# Reworking a Minibinder for Catechol-23-dioxygenase, Swap by Swap

The target is Catechol-23-dioxygenase protein; the sequence used here may be one domain of it.

Target sequence: MPTDGTLPAETRLGRTALRVADLAATTDFYREVVGLTLLERSAERTTLGAGDTPLLVLERDETAVEPSRSAAGLFHTAFRVPSRGALGDALTRVRERGHLDGASNHGVSEALYLTDPEGNGVEIYRDFPRAEWPTSDDGRVRMWTEPLDIEGVSEAATGMDGVPDGTDLGHVHLEVTSLAAFRECYVDTLGFTEQTTLPDASFVAAGGYHHHVGANTWGQRSAPASGRGLAWFEVLLPDTRTLEAVENRVAASQYSATQTAASLSVTGPDDIEVRFRVTS

Starting binder: MKRSDEELEKRIEKFQERLKEIFEEYIKEHGVDEETEAYARELLNRYANMLENAEPEDLTEYSLENFLDWFKRGLDYIIKNGYVDIDPLFLF

Co-folded model of the target and the binder:
Amino acid sequence: MPTDGTLPAETRLGRTALRVADLAATTDFYREVVGLTLLERSAERTTLGAGDTPLLVLERDETAVEPSRSAAGLFHTAFRVPSRGALGDALTRVRERGHLDGASNHGVSEALYLTDPEGNGVEIYRDFPRAEWPTSDDGRVRMWTEPLDIEGVSEAATGMDGVPDGTDLGHVHLEVTSLAAFRECYVDTLGFTEQTTLPDASFVAAGGYHHHVGANTWGQRSAPASGRGLAWFEVLLPDTRTLEAVENRVAASQYSATQTAASLSVTGPDDIEVRFRVTS
Amino acid sequence: MKRSDEELEKRIEKFQERLKEIFEEYIKEHGVDEETEAYARELLNRYANMLENAEPEDLTEYSLENFLDWFKRGLDYIIKNGYVDIDPLFLF
């Protein structure tokens, strides 16, 4: 049986795009509380990031309704900062300007959780060194959840007001209607591999990362994504050969897709759109 | 209802009994006050509910091993510290 079809180690996330009703309020939140840099702005759209790297796209749609409680979609967008100091600076901003919903140690990372003005979940986190990550007997990365050492993180703060240039989009976490459908798409077709699993959650990645995409059924979602919230998220591939391999697997699948010269848009389970793009 | 649905229900009940056994063992071993036990029971109830909604293909040996490890770590923390806000532990 061929085993080829996994994403290469250089795979990472690019951007998350959200449909928002109040573009000004959401832009202010991601600038002032999360600490992202405004890169582009128009009446319909804002792009934010770190340094010159785009990480978040806010698309105005004043007609989009709040998703029903039964709808699948975004659990949170996770911004990865490069140091504990940057995480401490984020904690300071969140405490002064926002509201901290939670904070956890996952064994691989330390994370802060918050909610944007339209109810979209946000995580800001830093990784422990990869050599320290716990693994199962078969080599898969294990994660868990414990309360964060809040005081240690707070004490690490450096006084920087925004996120540093090394900040990227670390992962996206989804609420889905079926983990089996999620795995069929993200593992069997798109080429991620499973790391930690629970009876009601799956965490998948490329290159031995702890997770680029998470999925859970904790909210017992029963309808596809719609309305405000996640419009799409982006997976960055190292070369056109990898993009072609993904395209071929998707073409042989049940999932619909559209292609441009250097990108692929796939509609997966729950009507969640994943975009692939070649970096260079 | 098919026989496989009944077998799933029995499997879930078996795992829920396992959670309860772990809980009772921890409480007995550490001897905790009434308030600490209440937080630990809230954790137990949260994990039991998550398990109740699982599909058969998701109840693998690997996923259950991780699930029980998460539960045990939560119990350890509550018993050592006397409190943890349960809801934030399930943000991931």

The structures and binding outcomes below are all computed from predicted interfaces; none has been measured.

## Valine in place of Leu51, isoleucine in place of Ser63

Leu51, on the binder's second helix, only grazes the target's Pro199. Ser63, on the third helix, packs against the target's Thr197, Leu198 and Pro199. Carrying both swaps, the binder is probably much weaker than the current lead, which stays the starting design. The model no longer settles on a trustworthy placement, so there are no new contacts to read. Isoleucine is bulkier than serine and may crowd a tight spot, but the two swaps came together and neither can be blamed alone.

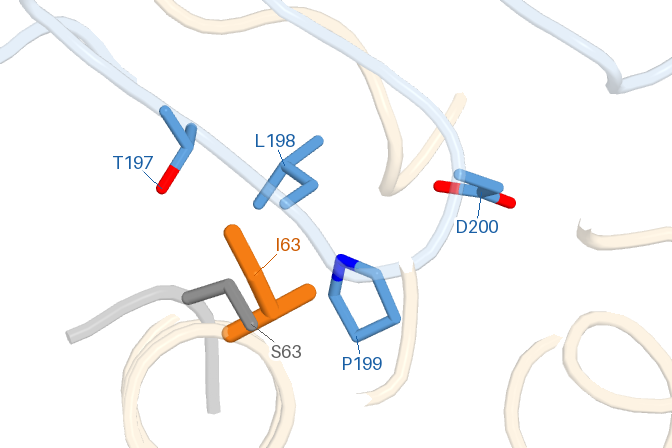
Isoleucine in place of the binder's Ser63 (new side chain orange, old one gray), laid onto the earlier design's pose, with the target's Thr197, Leu198, Pro199 and Asp200 in blue. Only one of the repeated predictions is pictured each time, with dashes for its possible hydrogen bonds; the text goes by what most predictions agree on, which may be fewer bonds.

## Isoleucine in place of Val84, tryptophan in place of Leu91

Val84 sits in a loop and makes slight contact with the target's Pro147. Leu91, near the binder's C-terminus, packs on the target's Asp101 and Tyr113. With both swaps in place, the binder is predicted to match the current lead, which is kept. Trp91 spreads further, adding the target's Phe75 and Gly102, while Ile84 holds no steady contact. Elsewhere, Trp70 loses Thr145, and Leu89 loses Glu146 and Pro147. The broader aromatic contact is perhaps offset by those losses.

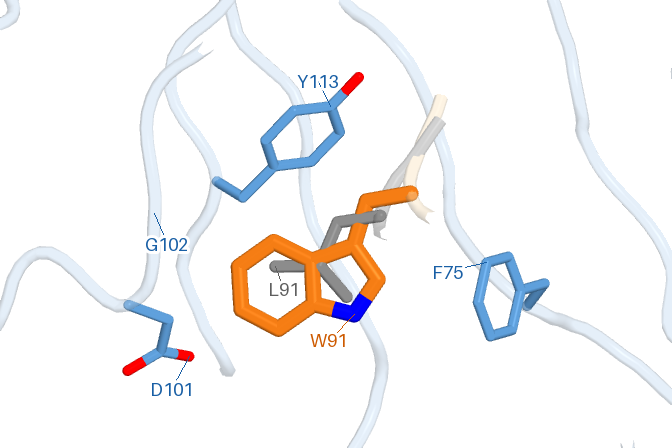
Tryptophan in place of the binder's Leu91, with the target's Phe75, Asp101, Gly102 and Tyr113.

## Tryptophan in place of Asp58

Asp58, in the loop before the third helix, packs on the target's Leu179 and Pro199 and forms a salt bridge with Arg183. Against the target, the Trp58 variant is predicted to perform far worse than the current lead, so Asp58 stays. The predicted binding pose falls apart, leaving no dependable contacts for the new residue. Tryptophan is much larger than aspartate, and its bulk may not fit between the loop and the target.

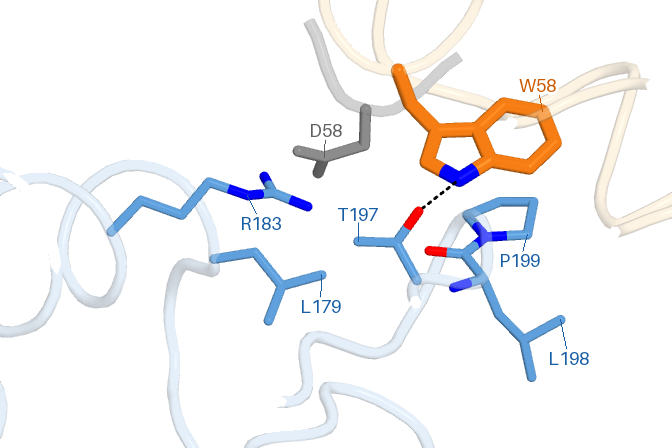
Tryptophan in place of the binder's Asp58, with the target's Leu179, Arg183, Thr197, Leu198 and Pro199.

## Tryptophan in place of Asn66, methionine in place of Val84

Asn66 faces the target from the third helix, where its side chain hydrogen-bonds to Arg142 and to the backbone of Thr197. Val84 again offers only its light touch on Pro147. Carrying this pair, the binder is probably far weaker than the current lead, and neither swap is kept. Once more the model finds no reliable placement. A large, mostly nonpolar ring system is a poor substitute for a compact amide, which may be the problem, though the methionine's share is unresolved.

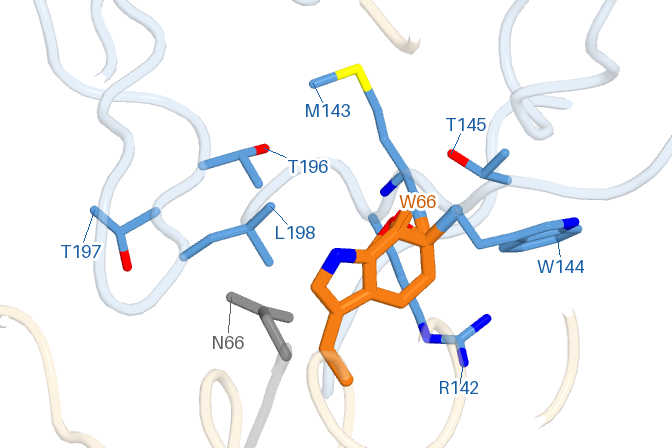
Tryptophan in place of the binder's Asn66, with the target's Arg142, Met143, Trp144, Thr145, Thr196, Thr197 and Leu198.

## Leucine in place of Phe67, glutamate in place of Arg73

Phe67 packs on the target's Pro199. Arg73, further along the same helix, lies on Trp144 and forms a salt bridge with Glu146. With these swaps in place, the binder is expected to match the current lead, which carries on unaltered. Leu67 still covers Pro199. Glu73 keeps Trp144 and pairs with the target's Arg142 instead, though it now sits near the like-charged Glu146. Trading one salt bridge for another could explain the even result.

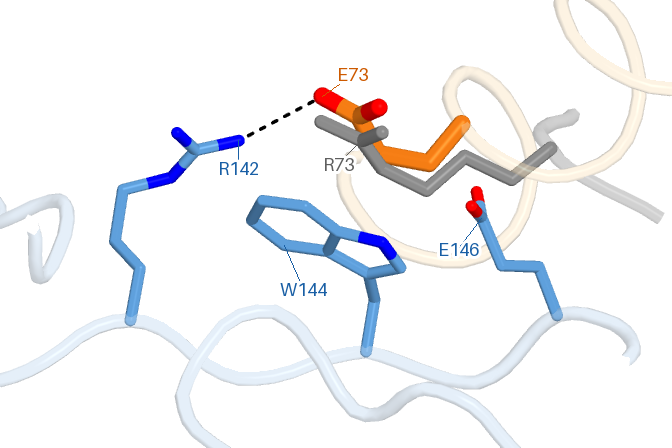
Glutamate in place of the binder's Arg73, with the target's Arg142, Trp144 and Glu146.

## Asparagine in place of Leu91

Leu91 is back, packing on the target's Asp101 and Tyr113. Against the target, the Asn91 variant is predicted to perform on par with the current lead, and the leucine is retained. Asparagine keeps Tyr113 and gives up Asp101. A smaller, polar side chain seems to be tolerated here, perhaps because this position contributes little.

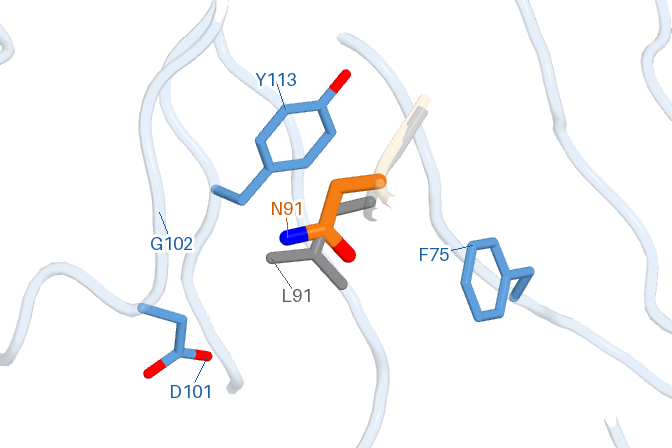
Asparagine in place of the binder's Leu91, with the target's Phe75, Asp101, Gly102 and Tyr113.

## Methionine in place of Arg73

This swap replaces the arginine that lies on the target's Trp144 and pairs with Glu146. Carrying methionine there, the binder is probably weaker than the current lead, so Arg73 remains. Met73 still packs on Trp144, but it has no charge with which to hold Glu146. Leu89 also loses its backbone hydrogen bond to Thr145, and Phe92 loses its packing on Met143 and its backbone hydrogen bond to His173. The missing salt bridge is a plausible cause: Glu73 could form a replacement, and methionine cannot.

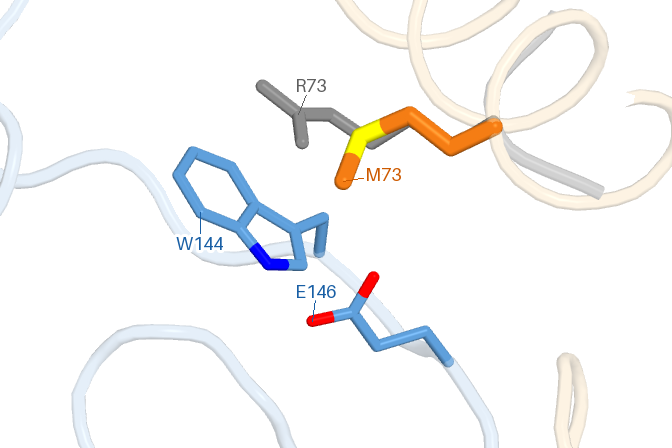
Methionine in place of the binder's Arg73, with the target's Trp144 and Glu146.

## Glutamate in place of Ser63, histidine in place of Tyr77

Ser63 rests on the target's Thr197, Leu198 and Pro199, while Tyr77, near the end of the third helix, packs on Pro147. With both swaps in place, the binder is predicted to fall far short of the current lead, and both are dropped. The new residues touch the same target residues as the old ones. The losses are nearby: Tyr62 gives up Gln195 and Thr196, and Trp70 gives up Thr145. A larger, charged residue at position 63 may disturb its neighbors, but the histidine could also be at fault.

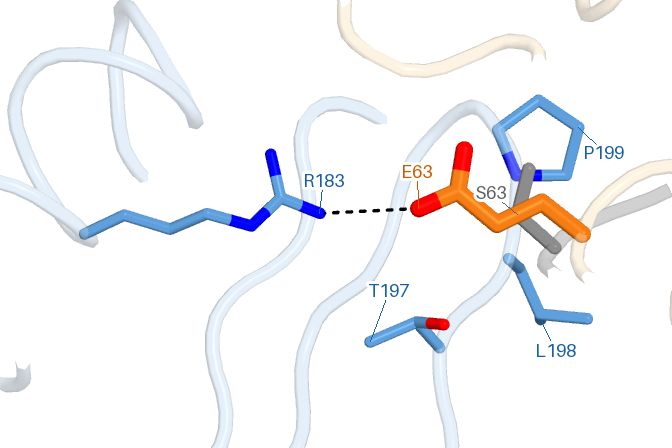
Glutamate in place of the binder's Ser63, with the target's Arg183, Thr197, Leu198 and Pro199.

## Leucine in place of Tyr62, tyrosine in place of Phe90

Tyr62 packs on the target's Arg140, Gln195, Thr196 and Thr197, and its side chain hydrogen-bonds to the backbone of Gln195. Phe90 lies lightly against Phe75 and Trp218. Against the target, the variant with both swaps is predicted to perform worse than the current lead, which is left as it was. Leu62 reaches only Thr197, and Tyr90 does no more than Phe90 did. Asn66 gains a hydrogen bond to Thr196, while Leu89 loses its backbone bond to Thr145. Leucine lacks tyrosine's ring and hydroxyl, which probably accounts for much of the lost contact at position 62.

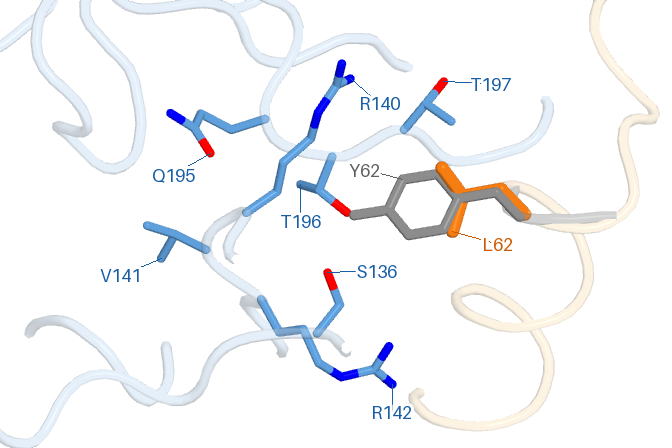
Leucine in place of the binder's Tyr62, with the target's Ser136, Arg140, Val141, Arg142, Gln195, Thr196 and Thr197.

## Glutamate in place of Leu51

Leu51 makes its slight contact with the target's Pro199. Carrying glutamate there, the binder is probably weaker than the current lead, so the leucine stays. Glu51 finds no steady partner. The backbones of Glu52 and Asn53 gain hydrogen bonds to Gln220 and Thr217, and Asn53 also packs on Trp218. Against that, Met50 comes off Asp200, and Tyr62 loses both its packing and its hydrogen bond at Gln195. A charged side chain has little to offer a proline, and the shift it brings may cost more than it returns.

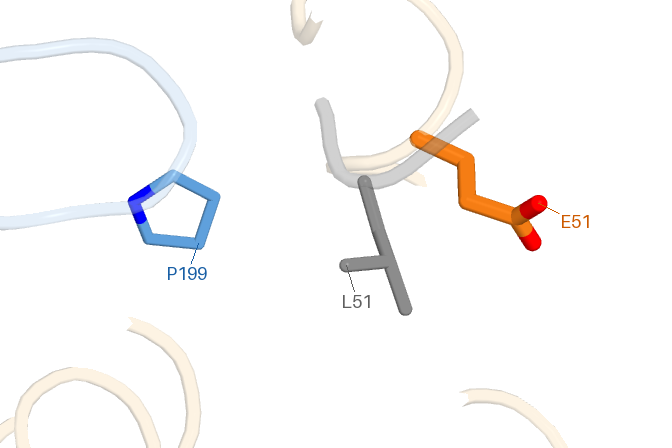
Glutamate in place of the binder's Leu51, with the target's Pro199.

## Isoleucine in place of Met50

Met50, on the second helix, packs on the target's Asp200. With isoleucine in place, the binder is predicted to outperform the current lead, and Ile50 is carried forward. Ile50 keeps the Asp200 contact, and Phe90 now packs on Trp218. Yet Trp70 loses Thr145, and the backbones of Pro88 and Leu89 lose hydrogen bonds to Ser104 and Thr145. The contacts alone don't explain the gain.

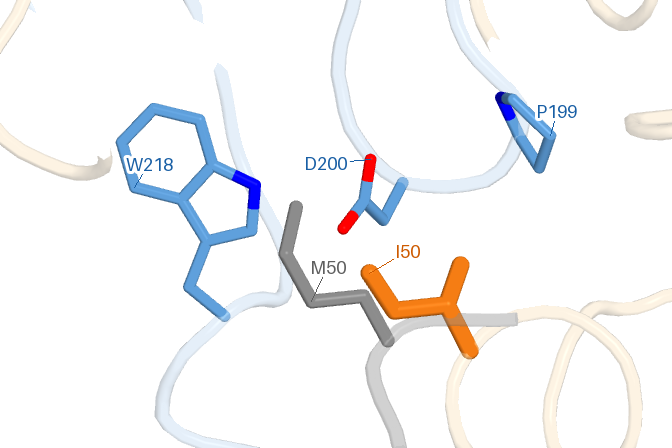
Isoleucine in place of the binder's Met50, with the target's Pro199, Asp200 and Trp218.

## Serine in place of Asp58, methionine in place of Pro88

Asp58 still packs on the target's Leu179 and Pro199 and pairs with Arg183. Pro88, on the last helix, barely meets Asp101 and Ser104. Against the target, the variant with both swaps is predicted to perform better than the current lead and replaces it. Ser58 keeps only Pro199, and Met88 just brushes Gly102. Phe92 loses backbone hydrogen bonds to His76 and Tyr113. In return, Glu55 packs on Ser178 and hydrogen-bonds to it and to the backbone of Leu179. Those new polar contacts may repay the lost salt bridge, though the two swaps cannot be separated.

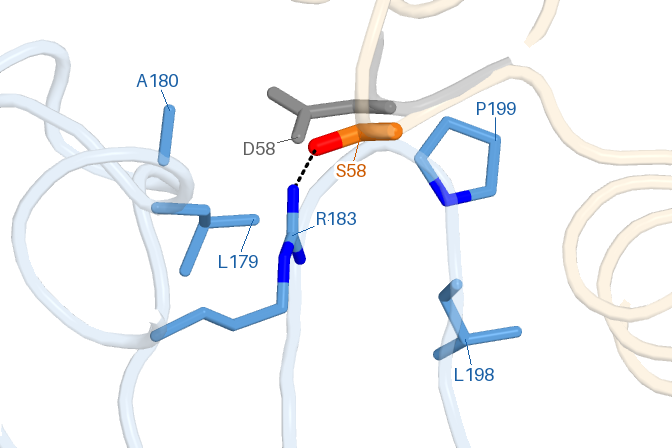
Serine in place of the binder's Asp58, with the target's Leu179, Ala180, Arg183, Leu198 and Pro199.

## Phenylalanine in place of Tyr77, lysine in place of Leu91

In the current lead, Tyr77 packs on the target's Thr145, Glu146 and Pro147, and Leu91 packs on Tyr113. Carrying both swaps, the binder is probably no different in strength from the current lead, which is kept. Each new residue holds the same contacts as the old one, and the backbone of Phe92 regains its hydrogen bond to His76. Phenylalanine keeps the aromatic ring, which may be what matters at position 77.

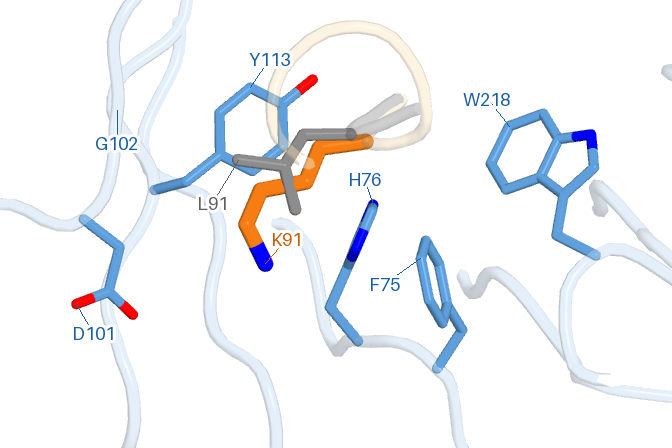
Lysine in place of the binder's Leu91, with the target's Phe75, His76, Asp101, Gly102, Tyr113 and Trp218.

## Glutamate in place of Ala54, aspartate in place of Leu89

Ala54 packs on the target's Pro199, and Leu89 just touches Thr145. With these swaps in place, the binder is predicted to underperform the current lead, and both are set aside. Glu54 looks busy, packing on Pro199 and Asp200 and hydrogen-bonding to Thr217 and Gln220. Asp89 merely skims Ser104. Met88 gains Asp101, but Trp70 loses Phe203 and Tyr77 loses Glu146. Glu54 carries the same charge as the target's Asp200, which may undercut its new bonds; the aspartate's part is unknown.

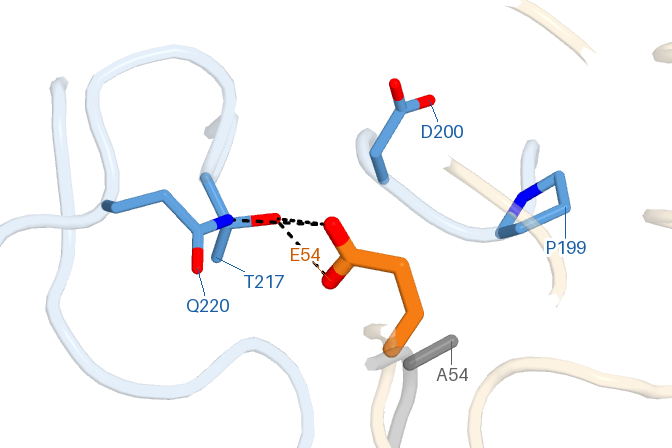
Glutamate in place of the binder's Ala54, with the target's Pro199, Asp200, Thr217 and Gln220.

## Leucine in place of Ser58, lysine in place of Phe92

Ser58 packs on the target's Pro199. Phe92, the binder's last residue, packs on His106, Met143, Trp144, Phe203, His211 and Trp218, with a backbone hydrogen bond to His173. Against the target, this double variant is predicted to perform worse than the current lead, which keeps both residues. Leu58 adds Leu179 and Arg183, but Lys92 touches only Tyr113, and Leu91 loses that same tyrosine. Tyr62, Ser63 and Met88 pick up small gains. A charged lysine is a poor match for this largely aromatic pocket, the likelier source of the loss, though Leu58 is not cleared.

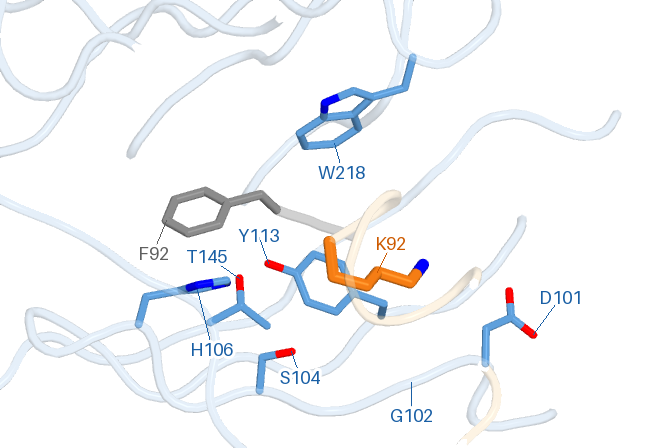
Lysine in place of the binder's Phe92, with the target's Asp101, Gly102, Ser104, His106, Tyr113, Thr145 and Trp218.

## Isoleucine in place of Phe92

The same terminal phenylalanine is replaced, this time alone. Carrying isoleucine, the binder is probably about as strong as the current lead, and Phe92 is retained. Ile92 still packs on His106, Met143, Phe203 and Trp218 but leaves Trp144 and His211. Its backbone hydrogen-bonds to His76, Tyr113 and His173, and Leu91 gains Phe75 and a backbone bond to His106. A nonpolar side chain, even without a ring, seems enough to occupy the pocket.

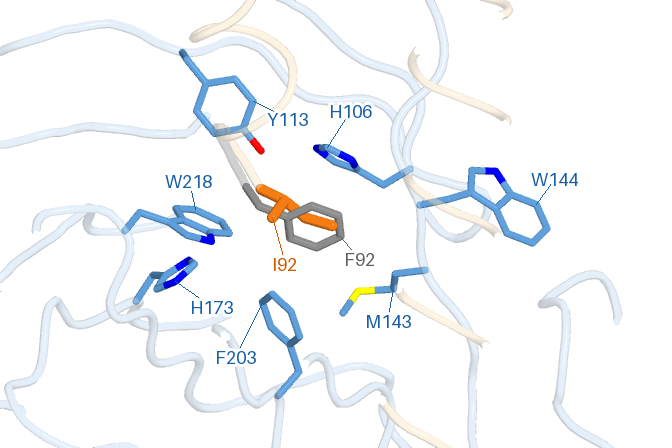
Isoleucine in place of the binder's Phe92, with the target's His106, Tyr113, Met143, Trp144, His173, Phe203 and Trp218.

## Histidine in place of Phe67, leucine in place of Phe92

Phe67 packs on the target's Pro199, and Phe92 fills its pocket as before. With both swaps in place, the binder is predicted to match the current lead, which again stands. His67 keeps Pro199. Leu92 holds His106, Met143 and Phe203, with backbone hydrogen bonds to His76, Tyr113 and His173. Leu51 now packs on Pro199 and Leu91 on Phe75. The added backbone bonds may balance the packing lost by the smaller side chain.

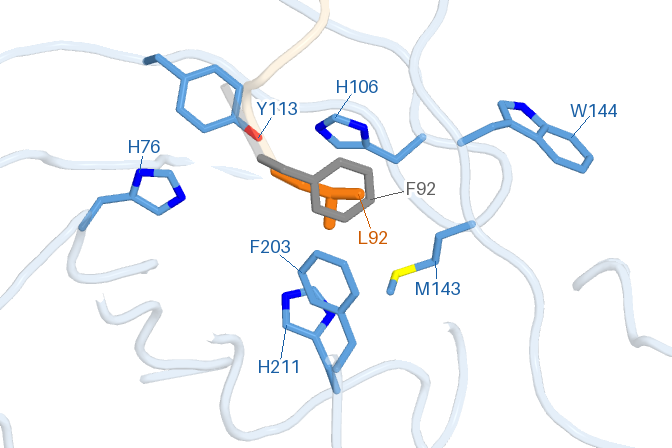
Leucine in place of the binder's Phe92, with the target's His76, His106, Tyr113, Met143, Trp144, Phe203 and His211.

## The best design

The overall best is the lead carrying isoleucine in place of Met50, serine in place of Asp58 and methionine in place of Pro88. It is predicted to bind far better than the starting design, through an interface modelled with confidence.

Final binder: MKRSDEELEKRIEKFQERLKEIFEEYIKEHGVDEETEAYARELLNRYANILENAEPESLTEYSLENFLDWFKRGLDYIIKNGYVDIDMLFLF

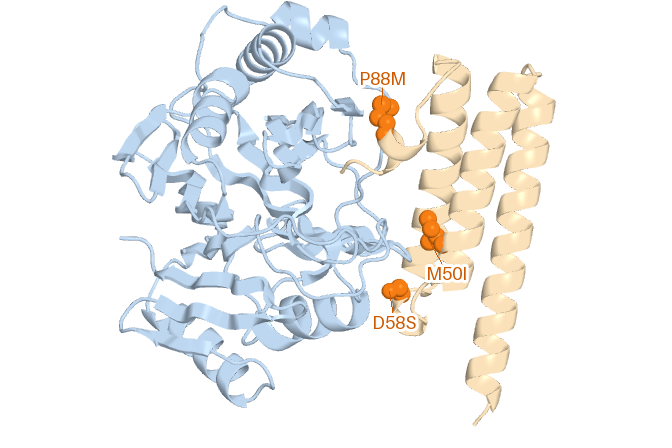
The whole final complex, target pale blue and binder pale orange, with the side chains that differ from the start shown as orange spheres.

## What this target wants from a binder

The predictions favor a third helix that lies along the target's 195–199 strand and loop and its 140–147 loop. Position 62 appears to want tyrosine, for reach and a hydrogen bond to the target's backbone. Position 63 seems to want something small: both larger residues tried there came with large predicted losses, though each had a companion swap. Asn66 suits its polar surroundings, and tryptophan there is best avoided. Position 73 favors a charge that can find a partner, whether Glu146 or Arg142, over a neutral side chain.

At the binder's C-terminus, position 92 favors a nonpolar side chain, aromatic or not, in the pocket around the target's His106, Met143 and Phe203; lysine looks unsuitable. Position 91 is permissive, and position 67 accepts several side chains that cover Pro199.

Near Pro199 and Asp200, isoleucine at position 50 is favored, while glutamate at 51, and perhaps at 54, is not. Position 58 accepts serine in the best design, but tryptophan is strongly disfavored. The Asp58 salt bridge seems dispensable when Glu55 can make polar contacts nearby, a lesson that still rests on a paired swap.